The target is an HTH LytTR-type domain-containing protein from Chitinophagaceae.

Target sequence: MSKPFFVWKNKVLKSVSPEDVMCLETEGNYTKIILSNKSYYHVRSSLSAALKKLPPDMFIKTHRSYAASIHFIDDVARDHLVVGGESIPISRQYYKPVIRQLNIIE

Starting nanobody, numbered sequentially along the chain: EVQLVESGGGLVQAGGSLGLSCSASGLDFRFYSMGWYRQAPGKQREFVARITSGGSTEYADTVKGRFTISRDNAKNTVYLQMNSLKPEDTAVYYCSSSKLFFDYYWGQGTLVTVSS

Backbone model:
Amino acid sequence: MSKPFFVWKNKVLKSVSPEDVMCLETEGNYTKIILSNKSYYHVRSSLSAALKKLPPDMFIKTHRSYAASIHFIDDVARDHLVVGGESIPISRQYYKPVIRQLNIIE
Amino acid sequence: EVQLVESGGGLVQAGGSLGLSCSASGLDFRFYSMGWYRQAPGKQREFVARITSGGSTEYADTVKGRFTISRDNAKNTVYLQMNSLKPEDTAVYYCSSSKLFFDYYWGQGTLVTVSS
């Protein structure tokens, strides 16, 4: 089990397990940390800063604005991947890094 | 600006079929889940069908086996094929969209009337 991380919500620190995080989306000055139960935390952080608090081998950045947990990826295509039944984009510069981070059996 | 435009509504006899479509603009359709809801006069809007951006489908129990949702990402369009229509299916049908479960956009609706 990975160490929990904490996020501020209404002046209270909330404990979150990295194993519960399905994906992250950044919009403006905020990052949405989306959980497997389809709830989320909305934190004032860049995607890169948020990812530094998460296990680096568990999350794959796919786009300037998106990252996905390896544990929740269903499918990976050239320009997107599916996590929790939802597609998120993979930009061209991220495709090879995404593929390299996957355990692929040929 | 996101716009969802439904079409295909009309009058149909009970037992008949009708196909609805919804064209989406102002969004990258491939990354949105699309759905259909309906609202009969005097009732709350109810879920009918959903197709995720990854292609998985979900149906309300009242329409399972009769309605089929599908999408064509090349045409930015979601479809609802309605078969074996009943008078109880009479409603305004609304197209909806969301991204990663949370952003909801709605169309203006298209009226479906099923006469006995």

Every structure and binding effect here comes from computation, not experiment.

Q: What does the swap K99H do in the nanobody's CDR3 loop?

A: It brings a predicted gain and becomes the baseline. K99 forms a salt bridge with target E25 and a hydrogen bond to target Y66. Histidine hydrogen-bonds to both, and binder F102 picks up contact with target S39. A compact polar ring may suit this spot better than a long, charged chain.

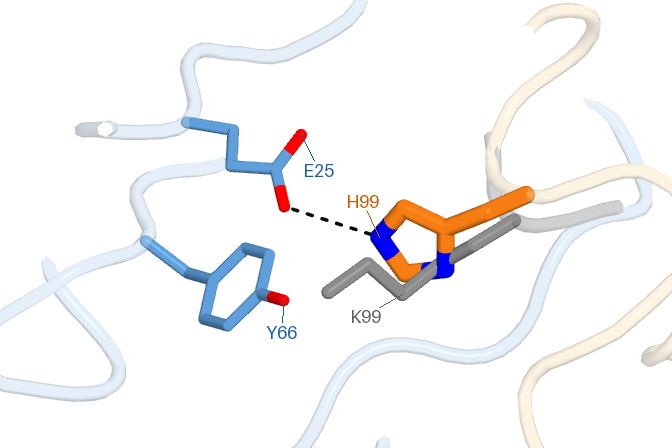
K99H beside target E25 and Y66, with the old side chain gray, the new one orange and target residues blue. Each close-up shows one of several predicted models, with close polar atoms joined by dashes; the description keeps to bonds found in a majority of the models.

Q: How does T52F, in CDR2, fare?

A: The mutant far outperforms the baseline in silico, so T52F joins K99H. Threonine's hydrogen bond to the backbone of target G85 gives way to a ring resting on that residue. Binder L100 also gains contact with target Y66, and binder F101 with target G84. Glycine leaves its backbone exposed, which plausibly makes a good seat for a flat ring.

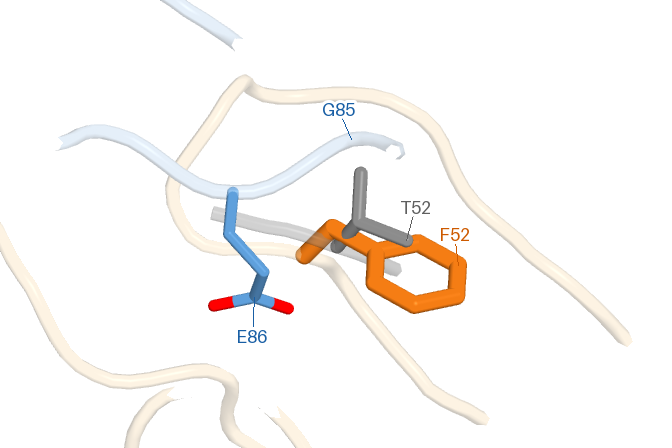
T52F with target G85 and E86.

Q: What about F31M, in CDR1?

A: It is predicted to impair binding, and F31 stays. Phenylalanine lies against target S87, I88 and P89, while methionine loses I88. The flexible chain probably covers this strand less well than a broad ring.

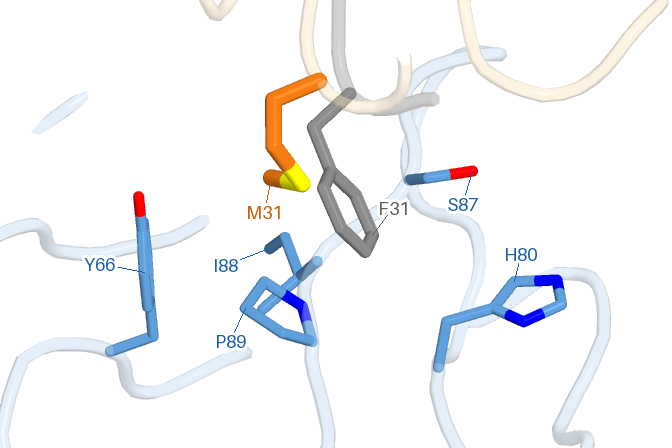
F31M with target Y66, H80, S87, I88 and P89.

Q: Does adding a hydroxyl in CDR2, with F52Y, matter?

A: Predicted binding is about the same, so the baseline keeps F52. Either ring sits against target G85, suggesting that the aromatic face is what counts.

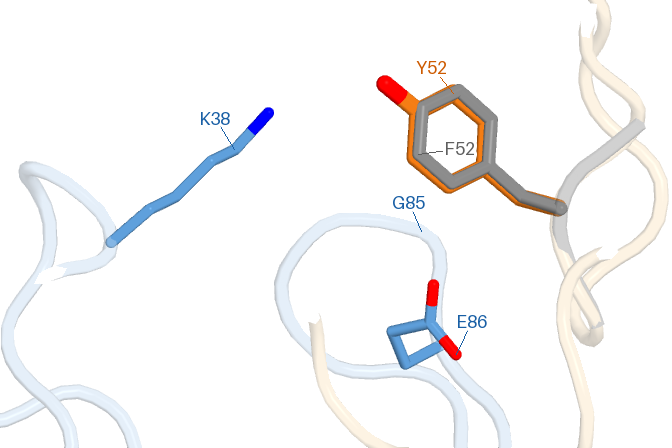
F52Y near target K38, G85 and E86.

Q: What happens when F101D puts an acid in CDR3?

A: The result is a large predicted loss. F101 nestles among target M22, I34, K38, G84 and E86, whereas the mutant cannot be placed on the target with confidence. Aspartate likely gives up nonpolar packing while bringing a negative charge close to E86.

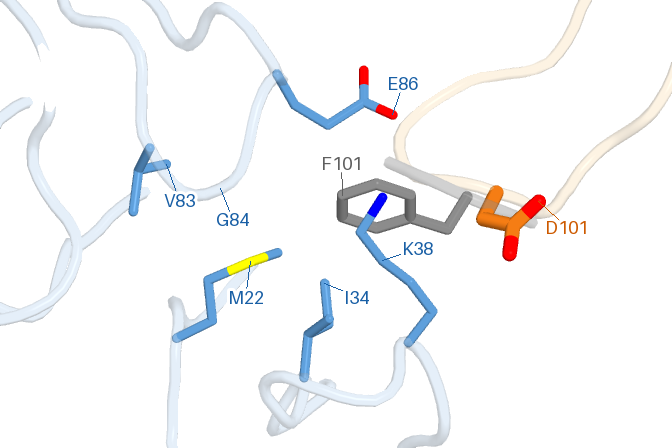
F101D with target M22, I34, K38, V83, G84 and E86.

Q: And G54T, which adds a side chain in CDR2?

A: This mutant badly underperforms in silico. G54 makes a backbone-to-backbone hydrogen bond with target G85, and with threonine no reliable binding arrangement emerges. Such a close approach may depend on glycine's small size or its backbone freedom.

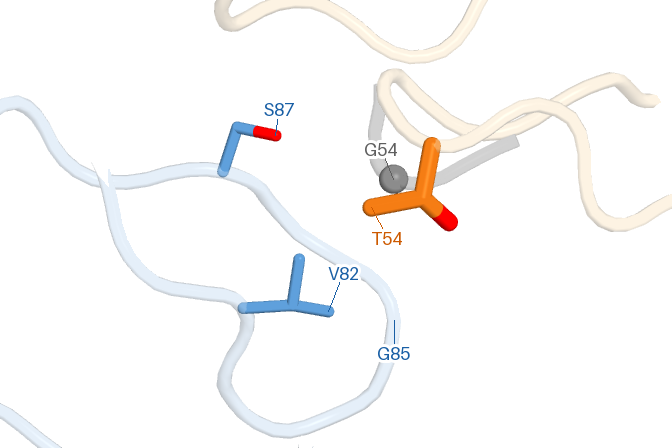
G54T laid onto the baseline's pose, with target V82, G85 and S87.

Q: How does CDR3 respond to L100D?

A: The swap is predicted to impair binding severely. L100 fits against target E25, I34, Y66, E86 and I88, but the mutant's position is uncertain. Replacing a hydrophobic side chain with an acid near those glutamates probably costs packing and adds repulsion.

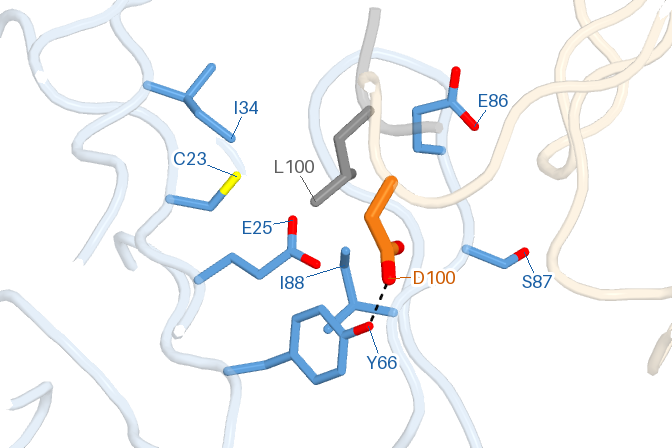
L100D among target E25, I34, Y66, E86 and I88.

Q: What comes of another ring in CDR2, through S53Y?

A: A large predicted loss follows. S53 hydrogen-bonds to target E86 and ties into target S87 through both its backbone and its side chain. The mutant has no convincing docked structure, perhaps because tyrosine holds its hydroxyl too far out to serve this tight network.

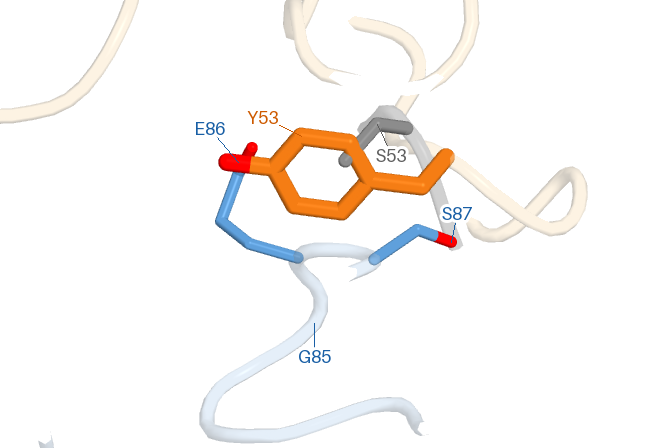
S53Y overlaid on the baseline's pose, with target G85, E86 and S87.

Q: What is the effect of S33L, in CDR1?

A: It underperforms the baseline by a wide margin in silico. S33 hydrogen-bonds to target E86, which leucine's side chain cannot do. That lost bond is a likely cause, though the mutant complex is too uncertain to inspect.

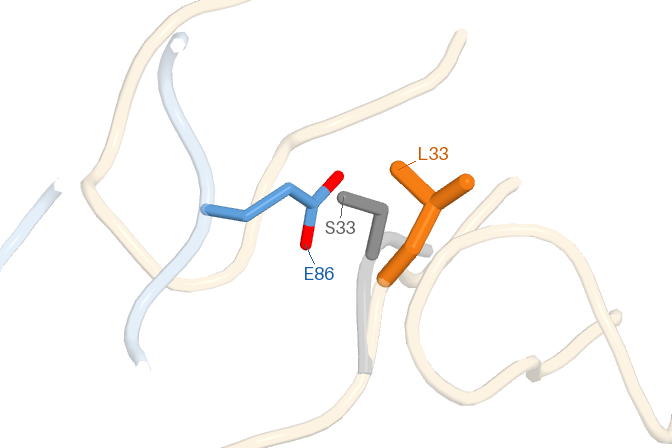
S33L beside target E86.

Q: Is the branching of isoleucine, in S33I, any different?

A: It too gives a large predicted loss, with no dependable placement. Isoleucine also lacks the hydroxyl that serine offers target E86, and its bulk near the backbone may add crowding.

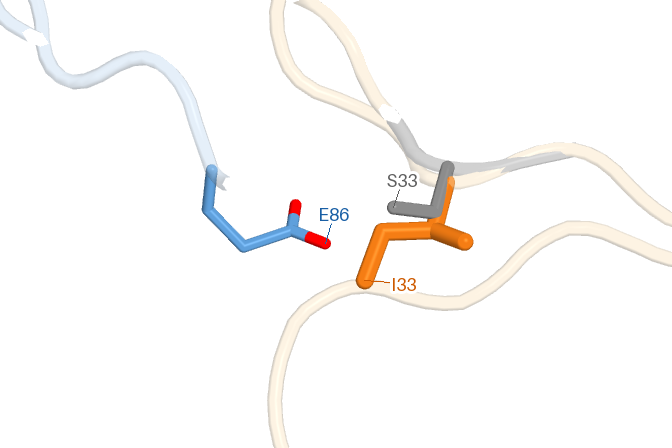
S33I laid onto the baseline's pose, beside target E86.

Q: What does G55S do in CDR2?

A: The mutant roughly matches the baseline in silico and is not carried forward. Glycine and serine alike only graze target G85, so position 55 seems to have room that its neighbor G54 lacks.

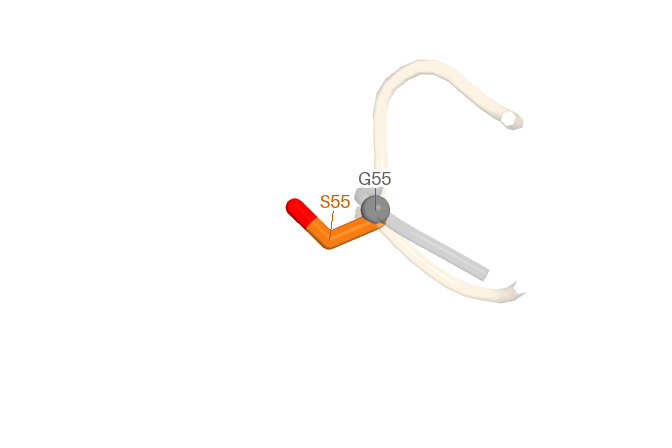
Close-up of G55S, with no target residue near enough to draw.

Q: How does a larger ring in CDR3, F102W, fare?

A: It brings a predicted loss. F102 spreads across target K32, I34, K38, S39 and Y40, while tryptophan keeps only Y40. Binder F101 also loses contact with target G84. The bigger ring apparently cannot settle into the same space and disturbs its neighbor.

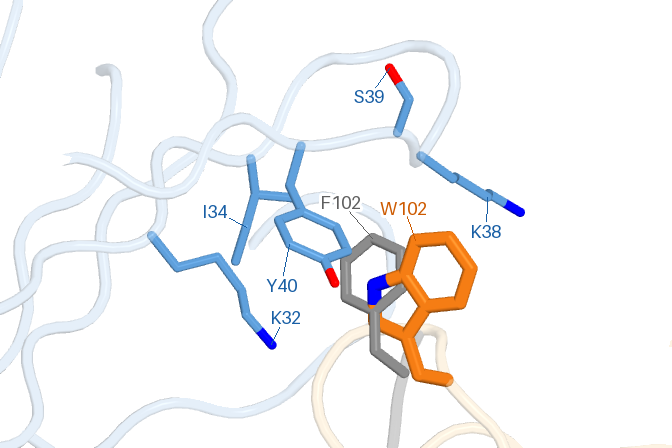
F102W with target K32, I34, K38, S39 and Y40.

Q: What about an aromatic residue in CDR1, with S33F?

A: Binding is predicted to be sharply impaired. The hydroxyl that bonds to target E86 is gone, and no trustworthy complex results. A ring appears no better a substitute for serine than the aliphatic chains.

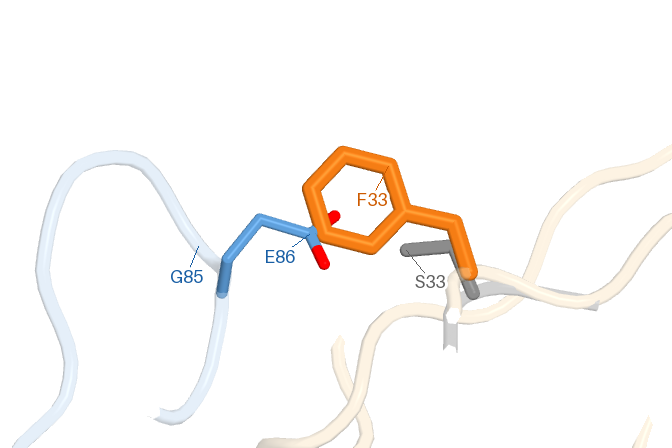
S33F overlaid on the baseline's pose, with target G85 and E86.

Q: Where does L100T leave CDR3?

A: The mutant falls far below the baseline in silico, and how it would sit is unclear. Threonine is uncharged, so repulsion alone cannot account for the losses at this position. Like aspartate, it is shorter and more polar than leucine, and probably underfills the space by target I34, Y66 and I88.

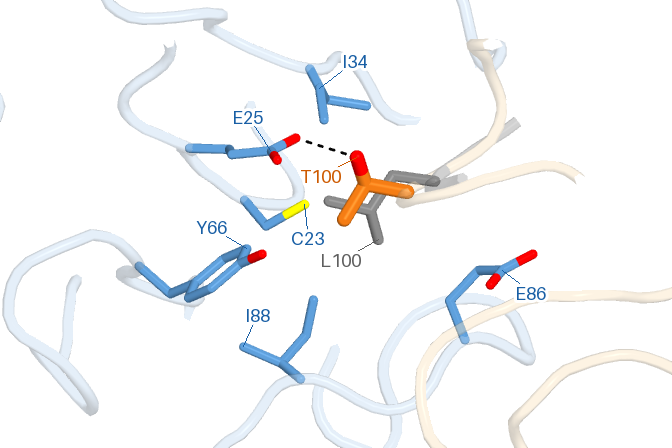
L100T among target E25, I34, Y66, E86 and I88.

Q: What happens with Y32N, in CDR1?

A: It is predicted to improve binding, making Y32N/T52F/K99H the baseline. Neither tyrosine nor asparagine keeps a consistent contact with the target, so the contacts do not explain the gain.

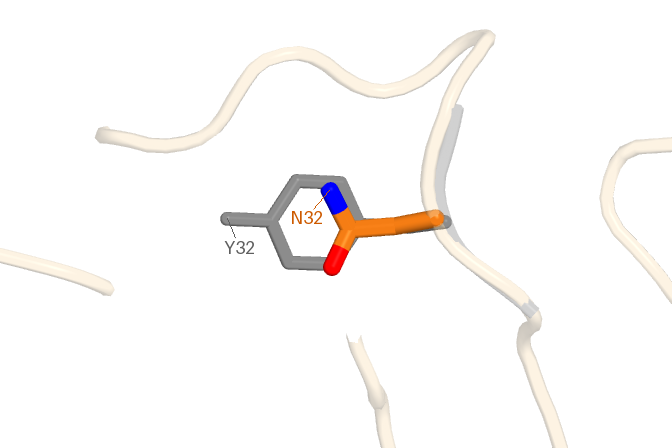
Close-up of Y32N, with no target residue in drawing range.

Q: With N32 in place, how does F52Y compare?

A: Again there is essentially no predicted change, and F52 stays. Both rings rest on target G85, and the hydroxyl adds no evident contact.

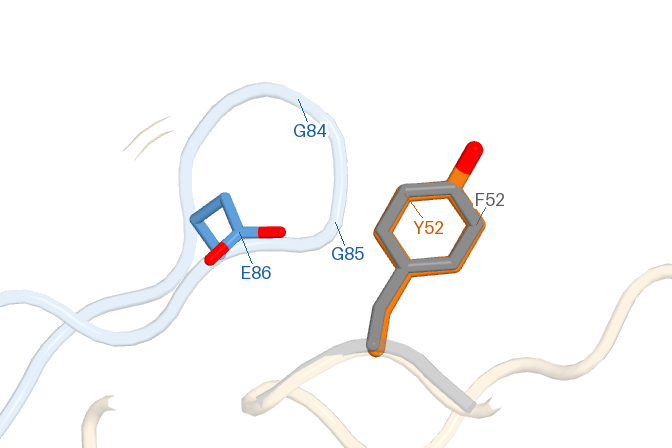
F52Y with target G84, G85 and E86.

Q: What does a positive charge in CDR2, from G54K, do?

A: It causes a large predicted loss, leaving the nanobody without a well-defined position. Lysine and threonine differ greatly yet fare alike, which suggests that the backbone pairing with target G85 favors glycine.

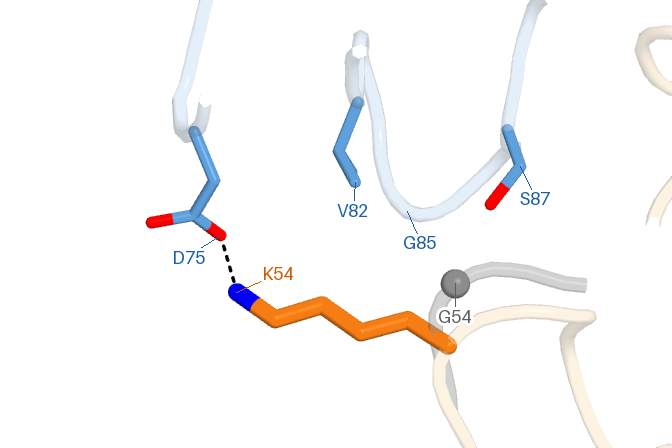
G54K near target D75, V82, G85 and S87.

Q: And a small acid in CDR1, S33D?

A: The mutant underperforms heavily in silico and yields no credible bound structure. Serine can donate a hydrogen bond to target E86, whereas charged aspartate cannot and would probably repel it. Polarity alone does not seem to be enough.

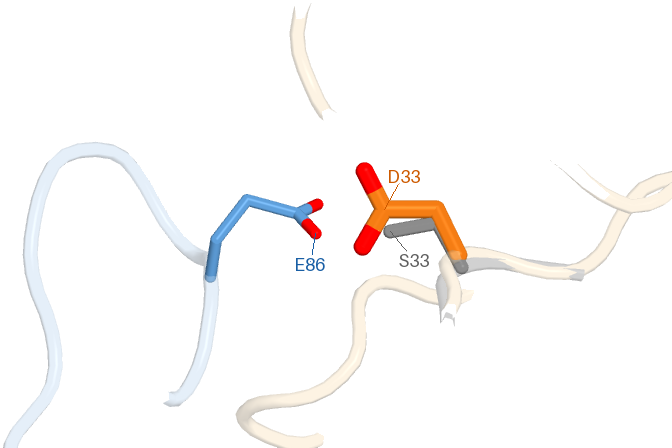
S33D laid onto the baseline's pose, beside target E86.

Q: How does F101W, in CDR3, turn out?

A: It about ties with the baseline in silico, so F101 stays. Tryptophan retains the contacts with target M22, I34, K38, G84 and E86 and adds V83. This site seems roomier than the one around binder F102, though the extra contact brings no clear benefit.

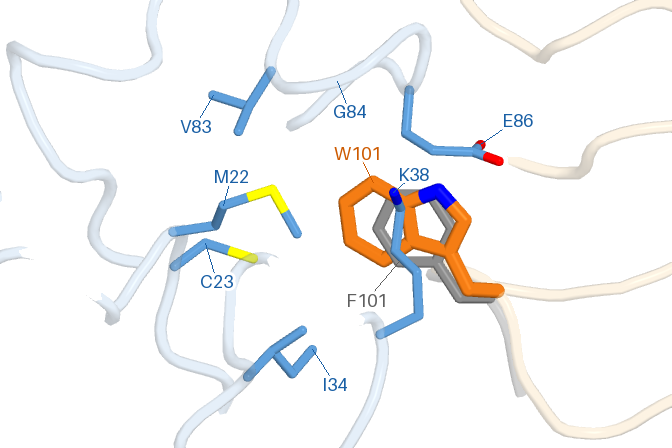
F101W with target M22, I34, K38, V83, G84 and E86.

The best design overall is Y32N/T52F/K99H. It far outperforms the starting nanobody in silico, and its interface is modelled with moderate confidence.

Final sequence: EVQLVESGGGLVQAGGSLGLSCSASGLDFRFNSMGWYRQAPGKQREFVARIFSGGSTEYADTVKGRFTISRDNAKNTVYLQMNSLKPEDTAVYYCSSSHLFFDYYWGQGTLVTVSS

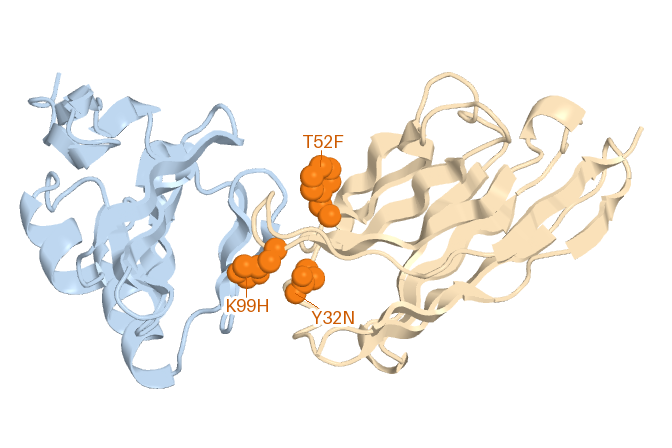
The final complex, with the target pale blue, the binder pale orange and the side chains changed by Y32N/T52F/K99H as orange spheres.

The predictions favor a binder that fits closely along target G85 to P89. That means small hydrogen-bond donors at binder S33 and S53 for target E86, a glycine at 54 to pair with the target backbone, and aromatic rings at 31 and 52, with phenylalanine or tyrosine serving at 52. Asparagine is preferred to tyrosine at binder position 32, for reasons that remain unclear. Binder R30 and D103 form modelled salt bridges with target D79 and K32, respectively, but no swap tests their worth.

In CDR3, the predictions favor histidine over lysine at 99, facing target E25 and Y66, followed by hydrophobic L100, F101 and F102 gathered around target I34. Tryptophan is tolerated at 101 but disfavored at 102. The swaps to avoid most are those with large predicted losses: replacing serine at 33 or 53 with something bulky, adding a side chain at 54, trading L100 for a short polar residue, or putting an acid at 33, 100 or 101, all close to target E86.